# Nanobody variants against lipid A 3-O-deacylase

The target is lipid A 3-O-deacylase from Rhodobacterales.

Target sequence: MKQFLLTAILALGLTGTAQAQSLILGVGYADFQHNGSRDQGVLSLEYQHTPFWERGRLSARLAGAATVHNNGDFHLGAGVAGEYALDRNWFIEASVLPGLYIEGEDSNTLGSRFEVRSLFGVGYRFDNGNALSLAITHKSNASISDFNPGVNSVLLRFHRSF

Starting nanobody, numbered sequentially along the chain: QLQLVESGGGLVQAGGSLRLSCTASGRLAIAGWFRQGPGKEREFVASINGSSGSTYYADSVKGRFTISRDNAKNTLYLQMNSLKSEDTAVYYCAKLVNAGYSRSEYSEDFADVWGKGTRVTVSS

Here is the predicted structure of the unmutated complex.
């Protein structure tokens, strides 16, 4: 990574640190129907690479994310994230991350459990490029059985650009 | 409503210098200059990020033009040196939306608010 050269004397911005990658910490709550009461907390860590495509205010990035639930379940996915910049520093975001869902201690099944995380959110971008967004997610899966209920969550997402 | 007013345009001989100013009625986080020459589409000239201080220039103006700002006065500047006849254009300042990543240029789609423009004519 090239060192950012401050241009206070020369106003040439030809070289500098690219601040296009993002690390996103999500905290939230999942709607999970099970017998008995359980904590339904969700923690997510997501990486978005520099945009591979952009047109006007719309950009697309490769993204990867790990999500853990209080019950030990987790999802590891990778795919595409999009962002559309609105006026006054607002933005909308969406992503689709196909991946693997792995059940916690109650599962001894080693078979494939394919799940796709869909996300839609609205956020505010600070002047330094960091952001805060509120998003909903939906996970659905394909399994050997025909029946597998989805999981919805709400996340507060802290975006750090670097 | 945010308003942008450009000034400093005029007639100048090739090789000369001119400084444009853009006074904003409110805070500018990312701002830039665009220009439209006779019979041409509006093109990006330069941008500045008020938070990081990062600047970006179109290839046609690198080394000759310098963008700067005075946050206390909400004023954006474009210092234009070594002017050429192809720099003849109407120059516009604009408030730019934050894209969330570094860009080498901004398309005019990123402009949130435009000024009315100031004319620069470079004579041979």
């Amino acid at each position: 990574m090239k060192q950012f050269l401050l241009t206070a004397i020369l106003a040439l911005g030809l070289t500098g640190t690219a601040q296009a990658q993002s690390l996103i910490l999500g905290v939230g709550y999942a709607d999970f129907q099970h017998n008995g009461s359980r904590d339904q907390g969700v923690l997510s860590l997501e990486y978005q690479h520099t945009p591979f495509w952009e047109r006007g205010r719309l950009s697309a990035r490769l993204a990867g994310a790990a999500t853990v639930h209080n019950n030990g379940d987790f999802h590891l996915g990778a795919g595409v994230a999009g962002e559309y910049a609105l006026d006054r520093n607002w933005f909308i975001e969406a992503s689709v991350l196909p991946g693997l869902y792995i059940e916690g201690e109650d599962s001894n099944t080693l078979g494939s459990r394919f799940e796709v995380r869909s996300l839609f959110g609205v956020g505010y971008r600070f002047d330094n490029g960091n952001a805060l967004s509120l998003a909903i997610t939906h996970k659905s899966n394909a399994s050997i059985s025909d029946f597998n209920p989805g999981v919805n969550s709400v996340l507060l997402r802290f975006h750090r650009s670097f | 409503q945010l308003q942008l007013v450009e000034s400093g345009g005029g007639l100048v001989q090739a090789g000369g210098s001119l400084r444009l100013s853009c006074t904003a009625s409110g805070r500018l986080a990312i701002a830039g200059w665009f220009r439209q020459g006779p019979g041409k589409e509006r093109e990006f000239v330069a941008s500045i990020n008020g938070s990081s201080g990062s600047t970006y220039y179109a290839d046609s103006v690198k080394g000759r033009f310098t963008i700067s700002r005075d946050n206390a006065k909400n004023t954006l500047y474009l210092q234009m040196n070594s002017l050429k006849s192809e720099d003849t254009a109407v120059y516009y300042c604009a408030k730019l939306v934050n894209a969330g990543y570094s860009r080498s240029e901004y398309s005019e789609d990123f402009a949130d608010v435009w000024g009315k423009g100031t004319r620069v004519t470079v004579s041979s």

All structures and binding outcomes here are computed predictions rather than measurements.

## 1. D112->F

Predicted binding is unchanged by D112->F in the binder's CDR3, and the starting design remains the baseline. The aspartate lies against target D87, placing like charges close together. Phenylalanine removes that pairing and rests on target loop residues D87 and R88, while binder N98 gains a backbone hydrogen bond to target N89. These seemingly useful changes bring no net benefit.

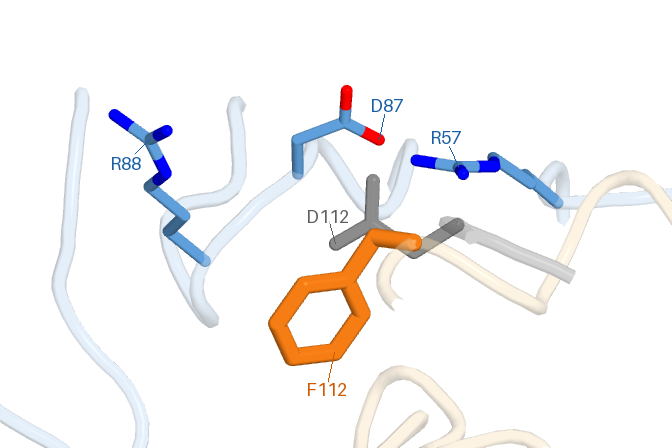
D112->F near target R57, D87 and R88, with the old side chain gray, the new one orange and target residues blue. In every panel, a dashed line is a polar contact in that particular model; the text counts only contacts that most of the models share.

## 2. A111->V

A111->V, in CDR3, is predicted to stabilize the complex and joins the baseline. Alanine only grazes target R57, whereas valine hydrogen-bonds to it through the backbone. The branched side chain may hold the main chain in a shape suited to that bond.

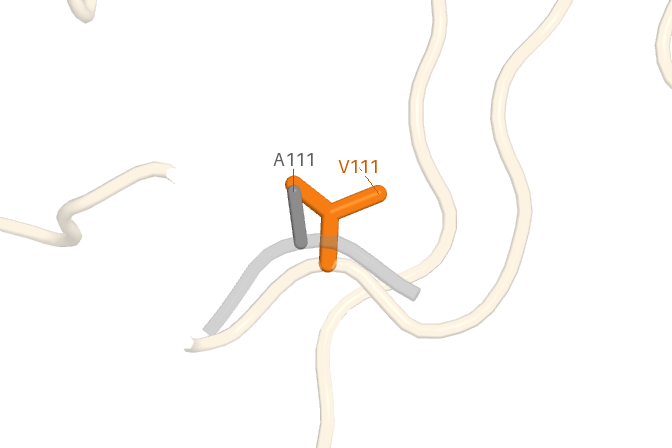
A111->V, with no target residue near enough to be drawn.

## 3. N98->E

N98->E is strongly disfavored by the calculation and is dropped. In the baseline, this CDR3 asparagine lies against target R125 and hydrogen-bonds to the backbone of target F126 and D127. The variant cannot be placed reliably, so its contacts are unknown. Glutamate is longer, cannot donate side-chain hydrogen bonds and would bring negative charge near D127, any of which could contribute.

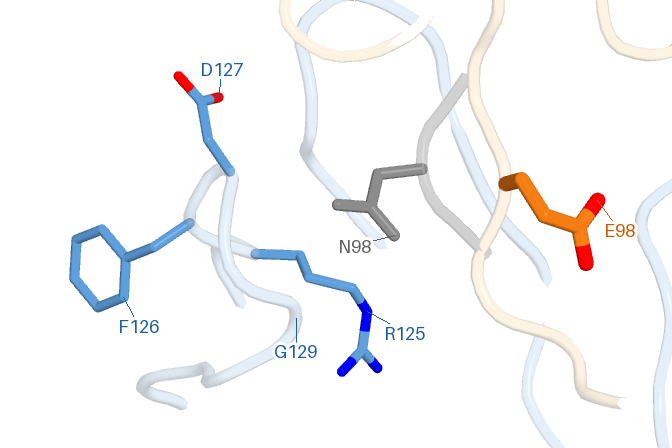
N98->E laid onto the baseline pose, beside target R125, F126, D127 and G129.

## 4. A99->L

Predicted affinity is much higher with A99->L, and this CDR3 variant becomes the baseline. Alanine makes glancing contact with target E83 and R125. Leucine also reaches target R57, R61 and A85, though only lightly. It may fill space over the target's strands, but such faint contacts do not fully explain the large gain.

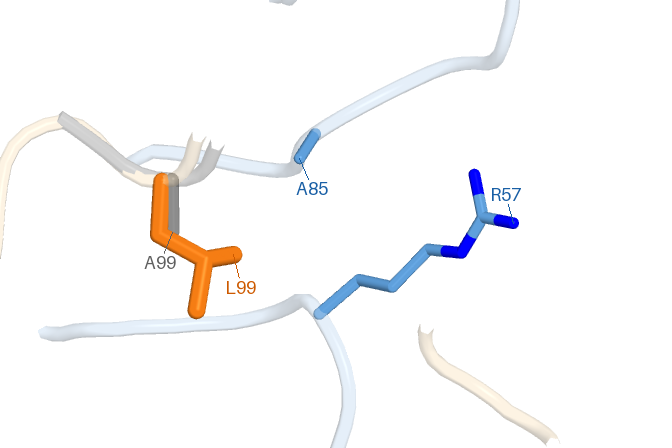
A99->L beside target R57 and A85.

## 5. D112->Y

D112->Y is predicted to destabilize the complex, so aspartate stays. In this baseline, D112 hydrogen-bonds to the backbone of target R88. Tyrosine lies against target D87 and R88 without that bond. Binder V97 gains contact with target R57, but binder S51 and N98 lose their bonds to the target D127 backbone. The lost bonds may outweigh any relief of charge repulsion, and could explain the difference from phenylalanine, which was tried on a baseline lacking them.

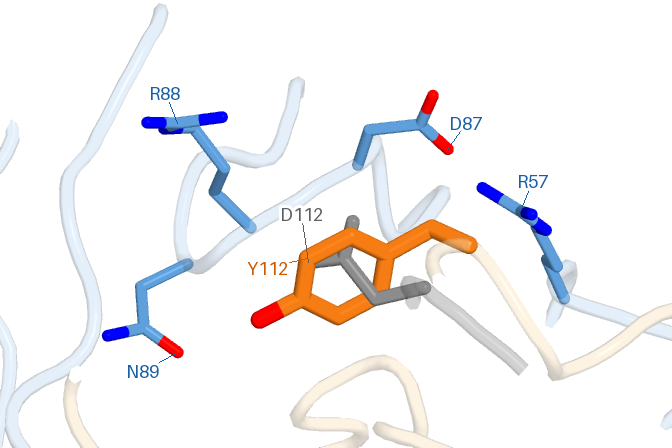
D112->Y with target R57, D87, R88 and N89.

## 6. L99->F

L99->F leaves predicted binding essentially unchanged, and the baseline keeps leucine. Phenylalanine turns light touches into firmer packing against target R57 and A85, and binder R103 gains contacts with target E54 and G56. However, binder V97 loses target A85, and binder Y101 loses target S59. The gains and losses plausibly cancel.

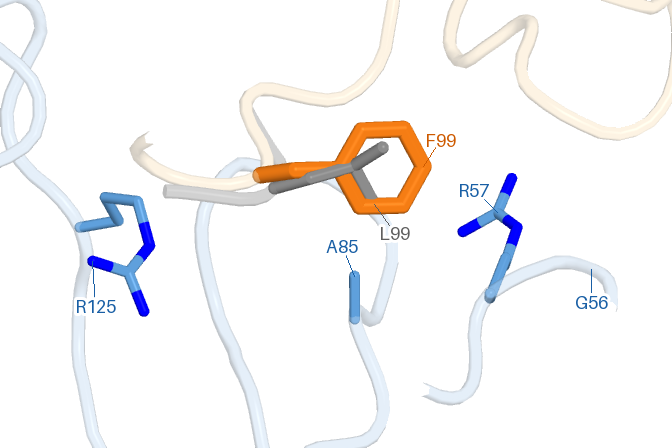
L99->F among target G56, R57, A85 and R125.

## 7. V113->I

The calculation is indifferent to V113->I, at the end of CDR3, and the mutation is not kept. Neither residue makes lasting contact with the target, so the extra carbon probably has little to act on.

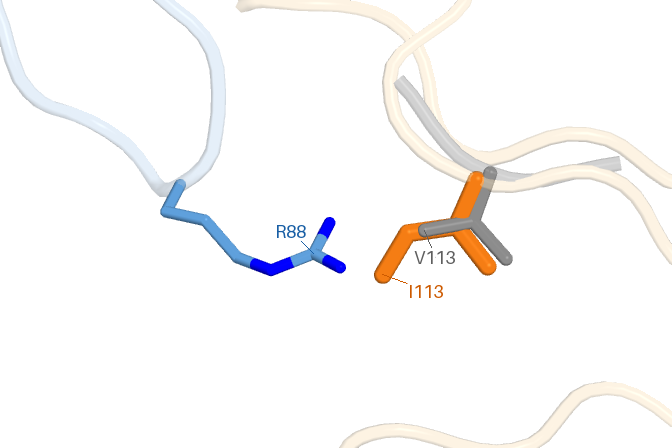
V113->I with target R88.

## 8. A29->S

Predicted affinity is about the same with A29->S in CDR1, so alanine stays. Both side chains rest against target loop residue D127. The added hydroxyl finds no bonding partner on the target, and binder S51 loses its hydrogen bond to the D127 backbone at no evident cost.

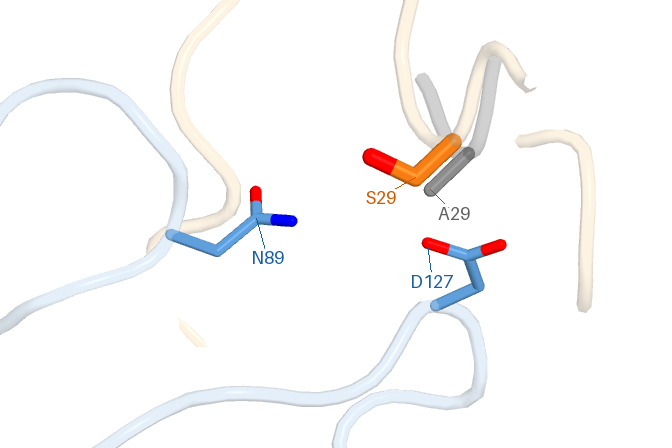
A29->S near target N89 and D127.

## 9. V111->D

Predicted binding is sharply reduced by V111->D, and valine is retained. The baseline has a backbone hydrogen bond from this position to target R57, while the variant yields no dependable model of the complex. An acid might seem a good partner for arginine, but target D87 is also nearby. Repulsion or an altered loop shape could be responsible.

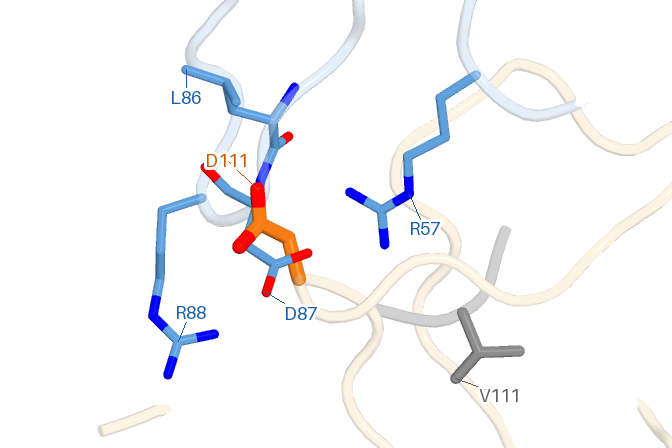
V111->D laid onto the baseline pose, with target R57, L86, D87 and R88.

## 10. S102->L

S102->L, in CDR3, is disfavored by the calculation and is left out. Neither serine nor leucine holds a steady target contact here, so the effect is probably indirect. Binder N98 and V111 lose their hydrogen bonds to target D127 and R57, respectively, and binder Y101 leaves target S59. New contacts from binder R103 to target E54 and G56 apparently do not compensate.

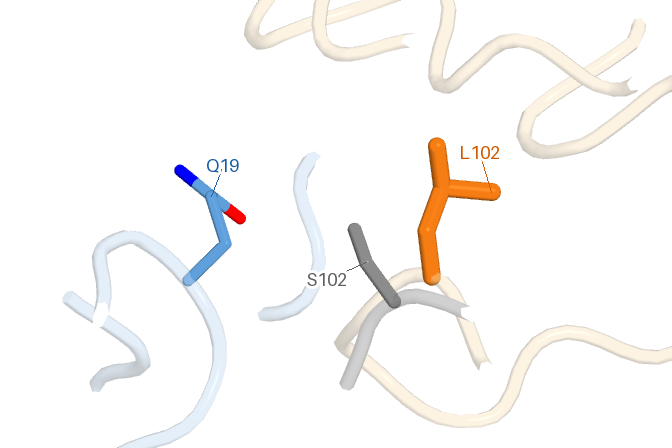
S102->L near target Q19.

## 11. D109->F

Predicted affinity is much lower with D109->F in CDR3, so the baseline stands. Both residues make a backbone hydrogen bond to target R57, and binder N98 loses its bond to the target D127 backbone. These contacts hardly explain so large a drop. Aspartate may support the loop's shape, or phenylalanine may be left unfavorably exposed to water.

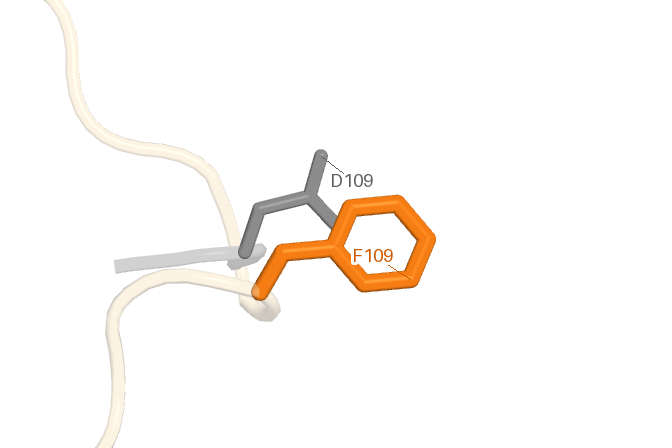
D109->F, with no target residue within drawing range.

## 12. S51->Y/F110->L

S51->Y/F110->L is predicted to stabilize the complex, and both mutations enter the baseline. In CDR2, tyrosine trades serine's hydrogen bond to the target D127 backbone for packing against target D127 and N128. In CDR3, leucine covers target G56 and R57 as phenylalanine did. Binder R103 also gains contacts with target E54 and G56, while binder Y101 loses target S59. Broader packing at 51 or a better fit at 110 could help, but neither mutation is tested alone.

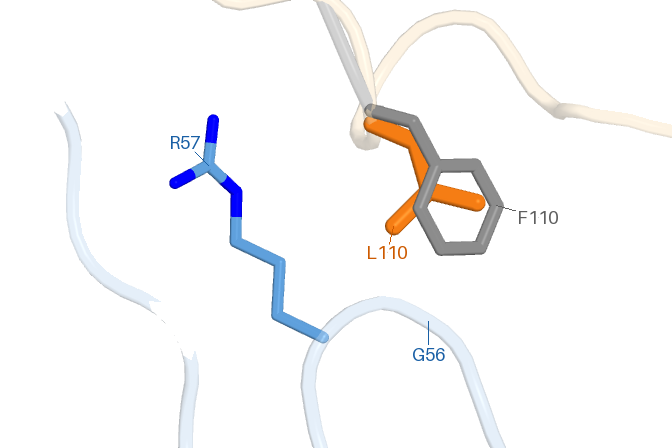
F110->L beside target G56 and R57.

## 13. A29->I

With A29->I, predicted binding is unchanged, and alanine remains in the baseline. Isoleucine leans on target D127 just as alanine does, without reaching a new partner. Together with the serine variant, this suggests that the position tolerates differences in size and polarity.

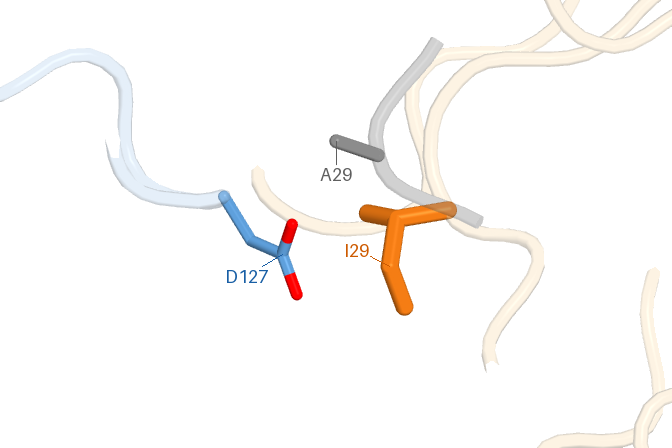
A29->I next to target D127.

## 14. R103->P

Predicted binding is improved by R103->P in CDR3, which is carried forward. Arginine packs against target E54, forms a salt bridge with it and hydrogen-bonds to the target G56 backbone. Proline only brushes E54, and binder Y101 loses its hydrogen bond to that residue. In exchange, binder S104 gains a backbone bond to E54, and binder L99 and Y101 settle against target R57 and S59, respectively. Proline may restrain the loop in a shape that positions its neighbors better.

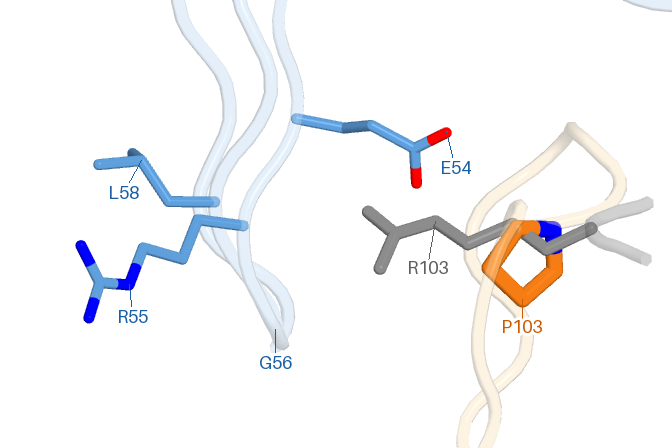
R103->P with target E54, R55, G56 and L58.

## 15. L99->A

The reversion L99->A is predicted to destabilize the complex greatly, so leucine stays. Leucine now packs against target R57, whereas alanine merely skims target G56 and A85. Binder S104 loses its hydrogen bonds to target E54, and binder N98 loses its bond to target D127, although binder K95 gains one to target N89. As the earlier variants at 99 also suggest, hydrophobic bulk here probably helps seat the loop.

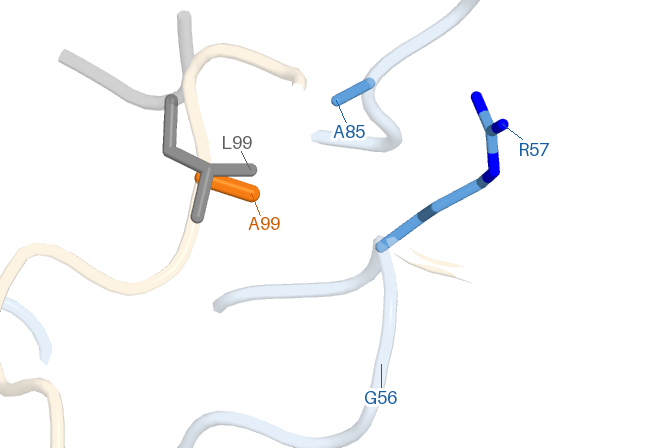
L99->A beside target G56, R57 and A85.

## The final design and what the target favors

The best design is S51->Y/A99->L/R103->P/F110->L/A111->V. Its predicted affinity is much higher than that of the start, and its interface is modelled with confidence.

Final sequence: QLQLVESGGGLVQAGGSLRLSCTASGRLAIAGWFRQGPGKEREFVASINGYSGSTYYADSVKGRFTISRDNAKNTLYLQMNSLKSEDTAVYYCAKLVNLGYSPSEYSEDLVDVWGKGTRVTVSS

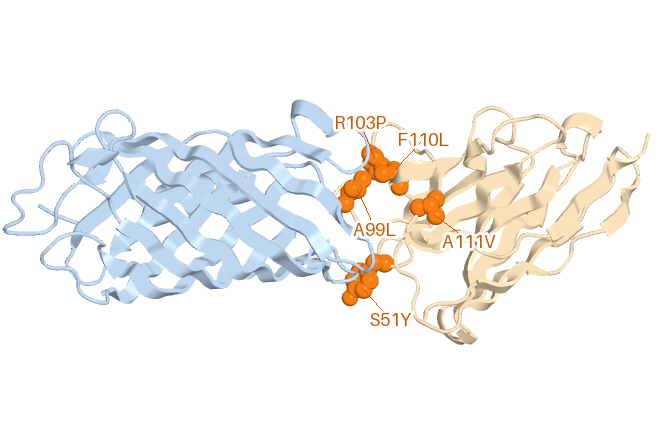
The whole final complex, with the target pale blue, the binder pale orange and side chains that differ from the start as orange spheres.

The predictions favor a CDR3 that surrounds target R57 with hydrophobic side chains (binder V97, L99 and L110) and backbone hydrogen bonds (binder D109 and V111). Position 99 needs bulk, with leucine and phenylalanine about equal, and valine is preferred at 111. Near target E54, the calculation favors proline at 103 over a salt-bridging arginine, leaving binder Y101 to pack and S104 to hydrogen-bond.

Along target R125 to N128, the favored design uses the amide of binder N98 to bond to the backbone, R27 for a salt bridge with target D127, and Y51 for packing, though Y51 is supported only together with L110. Binder positions 29 and 113 tolerate the mutations tried.

The predictions argue against acidic residues at 98 and 111 despite the nearby target arginines, and against alanine at 99, leucine at 102 and phenylalanine at 109. Replacing binder D112 with an aromatic residue brings no predicted gain, even though it removes a like charge beside target D87.